Q: The target is bacterial urease subunit gamma, with this sequence: MRLSPVEKEKLFLFMAGELAKQRMDRGLKLNYPEAVAILSCYVLEGAREGKSVSELMKDGKHVLSTEDVMEGVPEMLEEIQVEATFPDGVKLVTIHEPIQ

The starting minibinder is: DEEDEGLPPEERLRNIRIRLRGAYGIVLGIVGLPPPEATSASELIRYARRARRATRRKRRRAASRFERLAYSFFVEVLSEIERDLRRIREELRQ

Here is the predicted structure of the unmutated complex.
């Protein structure tokens, strides 16, 4: 089955997030792209599960702490914006200062 | 993407640069490559080949079956990007 470019990008991101999660589970601190992957996947999965935009924006701030990432990463990631598919349509989820 | 098929080659090249810096850039960073600075199709082809080689190295050292599958998928996407870039370069030469 062929995947559209958008579908390939989402699968690419999902797999990147799983790689980052496995590294975090082994006790490694995440770099910037790994943190982005984890947070983006959290939003994408939550949207498919039916969580609201407000839930994802609020709870997304608790996915990663400063302890989970390499020094400097929280400051590099002032916000993350993820376009996600919800049961009722495509919506933009913005999480400000997602690493606390 | 179906939206890219009717676009001029310059625009299709720009779209690939955006994807390499965006969603694909996450995996590129994981395999240890900086974001591409390249602007020409030839330079991006070389970048995509570097990225594919780095991804294959990670695949050989994969710790799990999932990691091996993920890197294999990344290799396939990067190969498709290189093929698209070669077509774009050919069109720009005409």
């Amino acid at each position: 089955m062929r995947l559209s470019p958008v579908e390939k990008e989402k699968l690419f991101l999902f797999m990147a997030g799983e790689l980052a999660k496995q590294r975090m589970d082994r006790g490694l601190k995440l770099n910037y792209p790994e943190a982005v992957a984890i947070l983006s996947c959290y939003v994408l999965e939550g949207a498919r599960e039916g969580k609201s935009v407000s839930e994802l924006m609020k709870d997304g701030k608790h996915v990663l702490s400063t302890e989970d990432v390499m020094e400097g990463v929280p400051e590099m990631l002032e916000e993350i914006q993820v376009e996600a598919t919800f049961p009722d349509g495509v919506k933009l989820v913005t999480i400000h200062e997602p690493i606390q | 993407d179906e939206e890219d098929e009717g676009l001029p080659p310059e625009e299709r090249l720009r779209n690939i640069r955006i994807r390499l810096r965006g969603a694909y850039g996450i995996v590129l960073g994981i395999v240890g490559l900086p974001p591409p600075e390249a602007t020409s199709a030839s330079e991006l082809i070389r970048y995509a080949r570097r990225a594919r080689r780095a991804t294959r190295r990670k695949r050989r050292r994969a710790a799990s079956r999932f990691e091996r599958l993920a890197y294999s998928f990344f290799v396939e996407v990067l190969s498709e990007i290189e093929r698209d870039l070669r077509r774009i370069r050919e069109e720009l030469r005409q």

A: Every structure and outcome here is predicted by a model, and none is measured in an experiment.

Q: What does R68A do in the first round?

A: Binder Arg68, in helix 3, has no steady contact with the target. The variant ranks worse and cannot be docked with confidence. The contacts don't explain why.

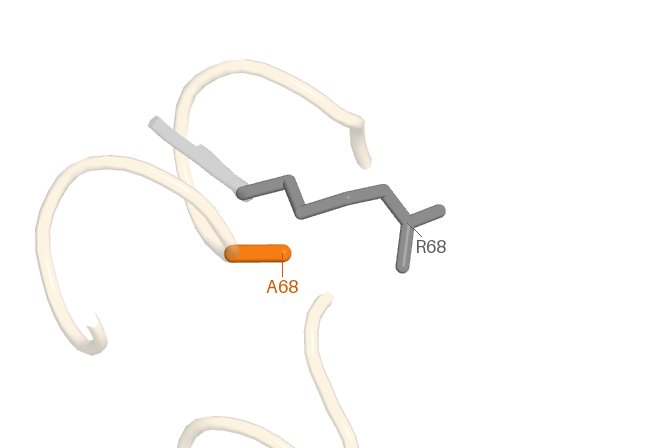
R68A, with the old side chain gray and the new one orange; target residues, blue in close-ups, are too distant to appear. Here and below, any dashes link polar atoms that lie close in one sampled model; some don't hold up in repeat predictions, and the text doesn't count them.

Q: What about Y24F, Y71F and V77L together?

A: In binder helix 1, Tyr24 lies against target Glu9 and Phe12. In helix 3, Tyr71 meets target Leu19 and Val77 meets target Phe12. The combination ranks worse, with no reliable placement. Losing the tyrosine hydroxyls may matter, but no edit is isolated.

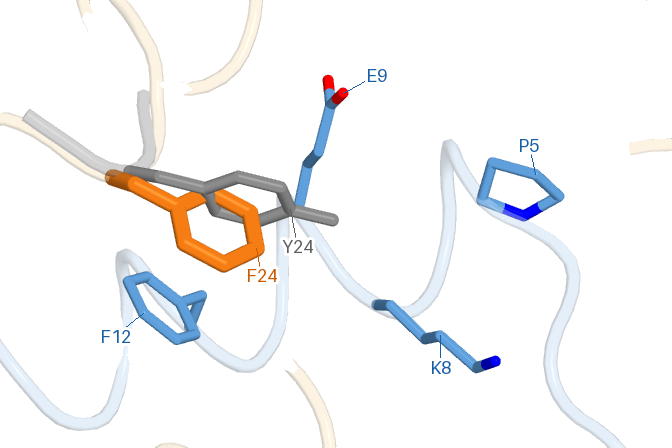
Y24F overlaid on the earlier design's pose, near target Pro5, Lys8, Glu9 and Phe12.

Q: And F73M?

A: Binder Phe73, in helix 3, touches target Leu11, Phe12 and Met15. Methionine ranks worse, leaving the binding mode uncertain. This version of the interface may depend on the rigid ring.

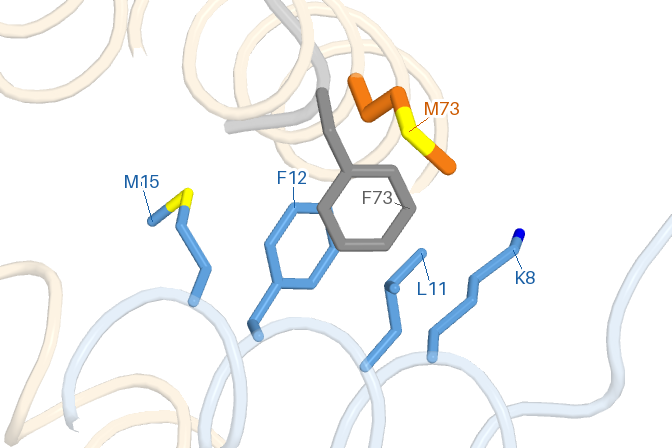
F73M beside target Lys8, Leu11, Phe12 and Met15.

Q: How does F74M fare?

A: The neighbouring binder residue, Phe74, covers target Phe12, Met15 and Leu19. This edit ranks worse too, and no dependable complex emerges. In the starting design, a flexible chain may cover that hydrophobic patch too poorly.

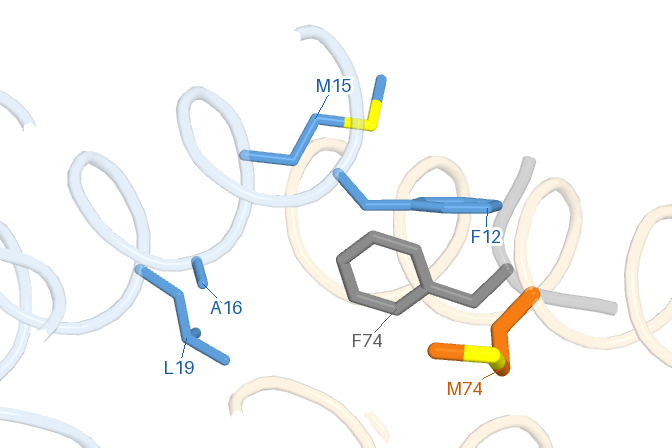
F74M among target Phe12, Met15, Ala16 and Leu19.

Q: What happens with I26N, I30V and V77L?

A: In binder helix 1, Ile26 touches target Val36 and Ala37, and Ile30 touches target Ala16 and Glu34. Binder Val77 meets target Phe12. The trio ranks worse and has no convincing fit. A polar asparagine and a shorter valine could weaken hydrophobic packing, though the effects can't be separated.

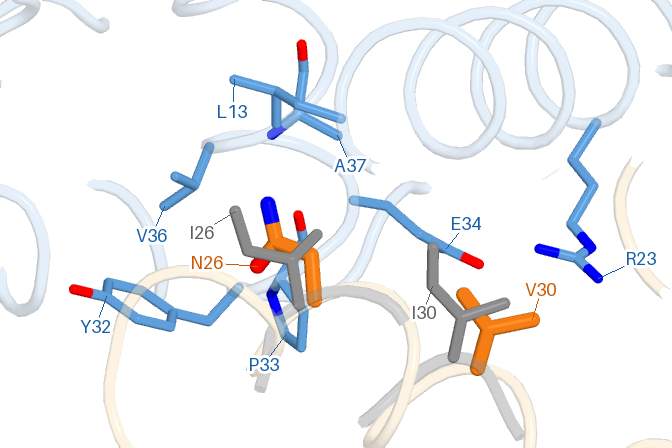
I26N and I30V overlaid on the earlier pose, near target Leu13, Pro33, Glu34, Val36 and Ala37.

Q: And Y24I, F66P and A70L?

A: Binder Tyr24 contacts target Glu9 and Phe12. In binder helix 3, Phe66 meets target Met15 and Glu18, and Ala70 meets target Met15 and Leu19. The result ranks worse, so the starting sequence remains the best design so far. The variant's placement is unresolved. Proline might distort the helix, leucine might crowd the interface, or the lost rings might matter.

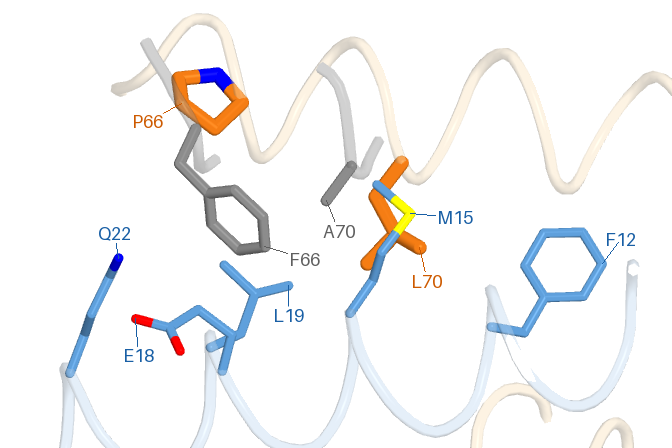
A70L and F66P with target Phe12, Met15, Glu18, Leu19 and Gln22.

Q: What does V27F do?

A: Binder Val27, in helix 1, rests against target Phe12 and Ala16. Phenylalanine ranks better and is carried forward. It keeps those contacts and reaches target Met15 and Leu19, probably filling hydrophobic space that valine leaves open. Binder Tyr24 also gains target Lys8. The improvement comes although binder Phe74 loses target Met15, and binder Arg19 and Glu67 lose their salt bridges to target Glu9 and Arg26, respectively.

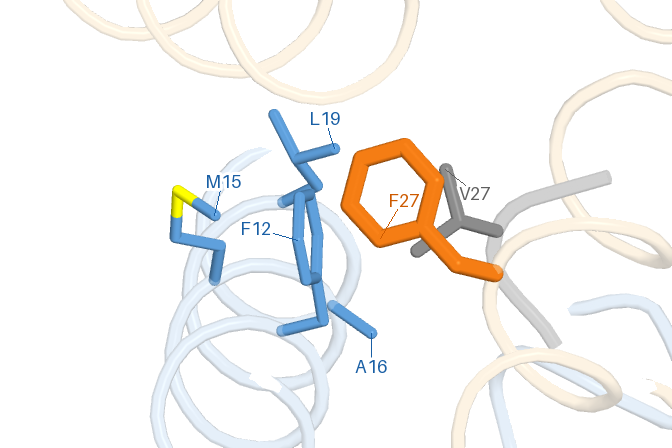
V27F facing target Phe12, Met15, Ala16 and Leu19.

Q: How about I26V, F66Y and E67D?

A: Binder Ile26 touches target Val36 and Ala37. In binder helix 3, Phe66 now touches target Met15, Glu18 and Leu19, and Glu67 also meets that leucine. This set ranks far worse than the best design so far and lacks a trustworthy pose. Shorter side chains or the added hydroxyl could disturb the packing, but no single edit can be blamed.

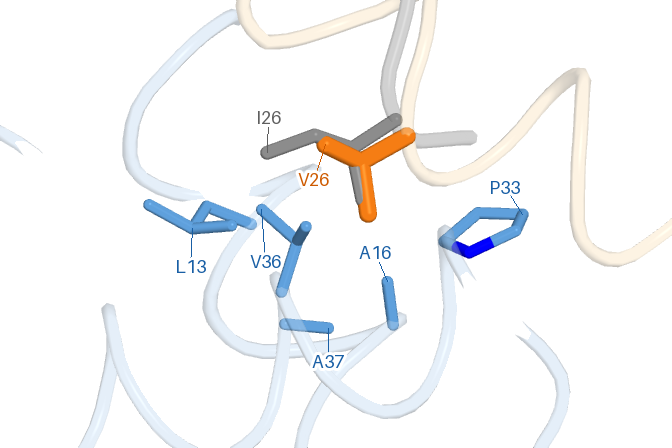
I26V near target Leu13, Ala16, Pro33, Val36 and Ala37.

Q: And R19K, E67V and E80V?

A: Binder Arg19, in helix 1, lies against target Glu9, and binder Glu67 against target Leu19. Binder Glu80, in helix 3, forms a salt bridge with target Lys8. The variant ranks far worse, with its position in doubt. Valine cannot form that bridge, which is one possible cause among these changes.

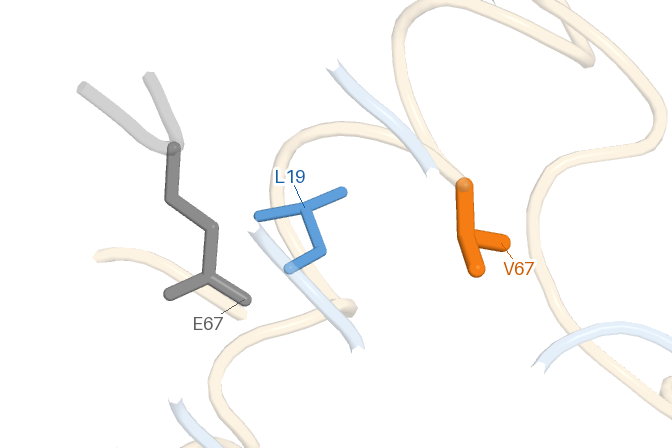
E67V overlaid on the earlier pose, beside target Leu19.

Q: What comes of S42D?

A: Binder Ser42, in helix 2, makes no lasting target contact. The ranking is essentially unchanged, and the edit is not kept. Aspartate makes no lasting contact either, which probably explains why its charge matters little.

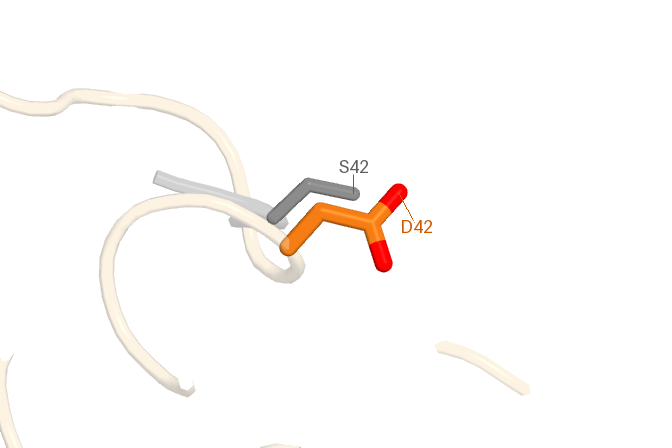
S42D, with no target residue close enough to draw.

Q: What does F73M do with binder Phe27 present?

A: Binder Phe73 now touches target Leu3, Leu11 and Phe12. This time methionine ranks better, and it stays. It contacts target Phe12 and Met15, while binder Arg19 gains target Pro5. Only V27F distinguishes this round from the earlier F73M round, so the added ring may anchor the patch and let a flexible neighbour settle in.

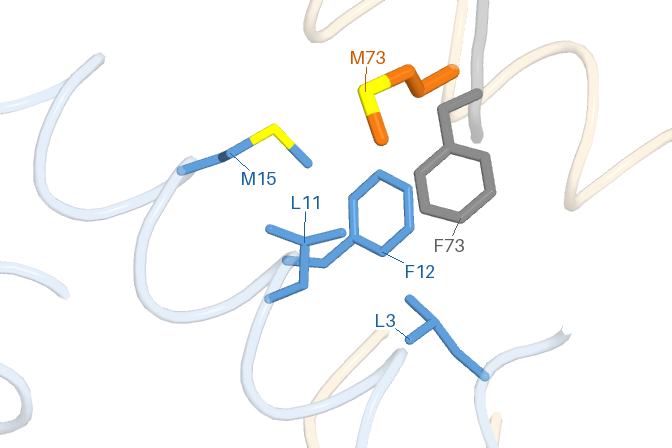
F73M with target Leu3, Leu11, Phe12 and Met15.

Q: And V77L by itself?

A: Binder Val77 touches target Phe12. Leucine ranks better and joins the best design so far. It meets the same ring, and binder Ala70 picks up target Leu19. The longer side chain may fit more snugly, and leucine generally suits helices better than valine. The earlier rounds containing V77L had other edits and a different background.

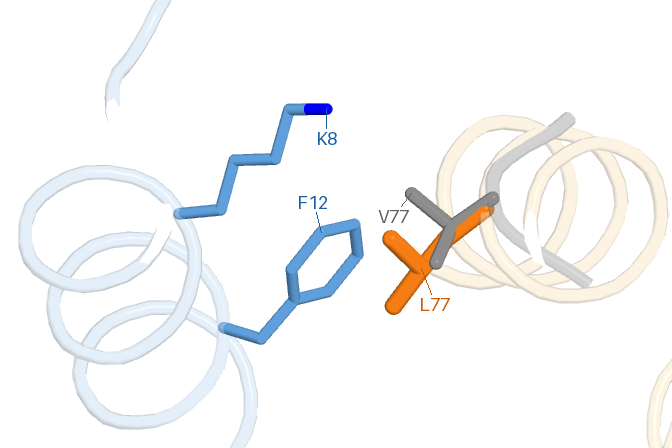
V77L beside target Lys8 and Phe12.

Q: What about Y71A?

A: Binder Tyr71 leans on target Leu19. With alanine, the design ranks far worse and cannot be placed reliably. The tyrosine apparently supplies something that a methyl group cannot.

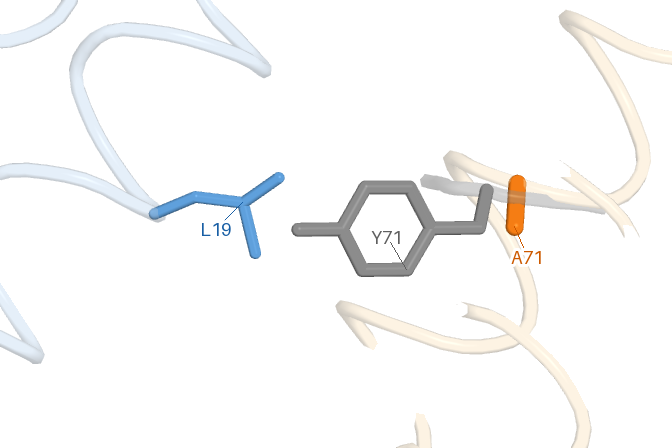
Y71A next to target Leu19.

Q: How does F74M fare on the best design so far?

A: Binder Phe74 now touches only target Phe12. The variant ranks about level and is not adopted. Methionine keeps that contact, while binder Met73 gains target Leu11 and binder Ala70 loses target Leu19. With binder Phe27 covering the patch, the ring at position 74 may have become dispensable.

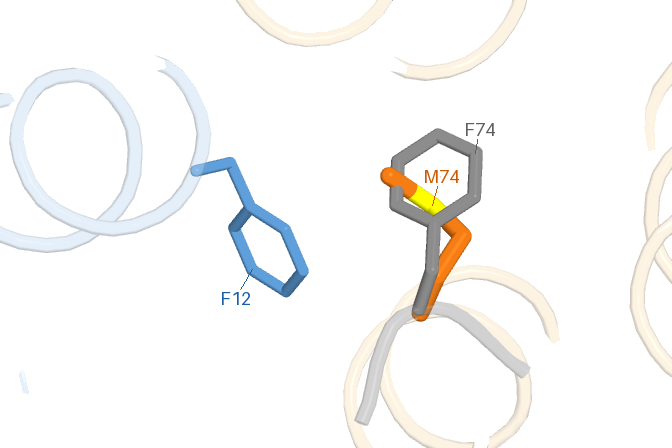
F74M next to target Phe12.

Q: And Y71F?

A: Binder Tyr71 still rests on target Leu19. Phenylalanine ranks far worse, giving no credible docking. Since alanine also fares badly and this edit removes only the hydroxyl, that group seems important, although the contacts don't show why.

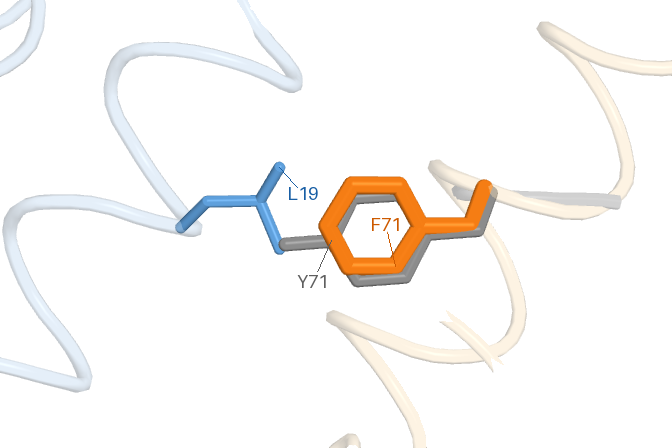
Y71F overlaid on the earlier pose, beside target Leu19.

Q: What happens with A23G, E43G and F74M?

A: Binder Ala23, in helix 1, touches target Glu9. Binder Glu43, in helix 2, has no steady target partner, and binder Phe74 meets target Phe12. The combination ranks better, and all three edits are kept. Binder Gly23 only grazes target Glu9, binder Gly43 finds no steady partner, and binder Met74 holds target Phe12. Again, binder Met73 gains target Leu11 and binder Ala70 loses target Leu19. F74M alone is neutral on this background, so one or both glycines probably contribute, but the contacts don't reveal how.

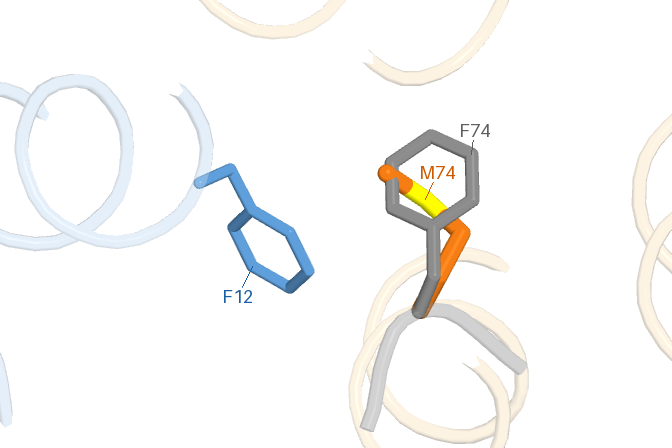
F74M, from the combined variant, with target Phe12.

Q: What does F66L do?

A: Binder Phe66 spans target Met15, Glu18 and Leu19. Leucine ranks worse and is dropped. It retains only target Glu18, suggesting that it is too small to reach the hydrophobic pair.

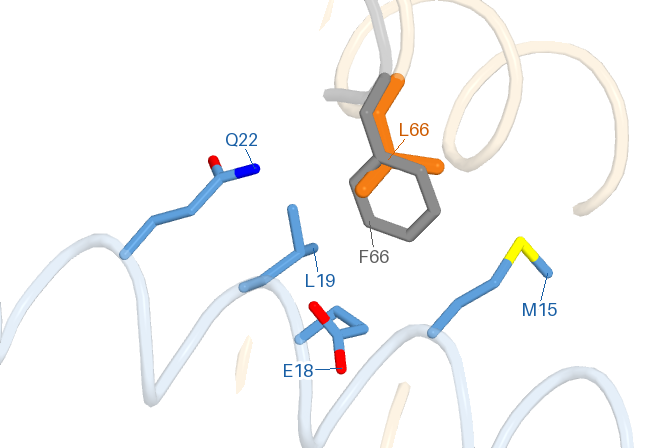
F66L near target Met15, Glu18, Leu19 and Gln22.

Q: Which design is best overall?

A: The one carrying A23G, V27F, E43G, F73M, F74M and V77L. It ranks far better than the start, and its interface is predicted with confidence.

Its sequence is: DEEDEGLPPEERLRNIRIRLRGGYGIFLGIVGLPPPEATSASGLIRYARRARRATRRKRRRAASRFERLAYSMMVELLSEIERDLRRIREELRQ

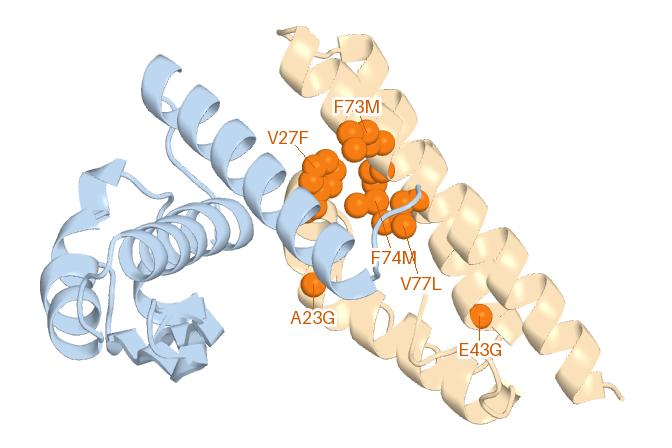
The final complex, with the target pale blue, the binder pale orange and side chains that differ from the start as orange spheres.

Q: What does this target want from a binder?

A: The predictions favor hydrophobic coverage of target Phe12, Met15, Ala16 and Leu19. On the binder, that means phenylalanine at 27 and 66, tyrosine at 71 and leucine at 77. Methionine helps at 73 and is tolerated at 74, but only in the designs that already have Phe27.

Around that core, the modelled complex sets binder Ile26 against target Leu13, Val36 and Ala37, binder Ile30 against target Ala16, Pro33 and Glu34, and binder Tyr24 against target Lys8, Glu9 and Phe12. Binder Glu80 forms a salt bridge with target Lys8, and binder Ser64, in a loop, hydrogen-bonds to target Gln22. None of these is edited alone, so their individual value is less certain.

The predictions disfavor removing the hydroxyl of binder Tyr71, shrinking binder Phe66, and replacing binder Arg68 with alanine, even though that arginine has no steady contact with the target.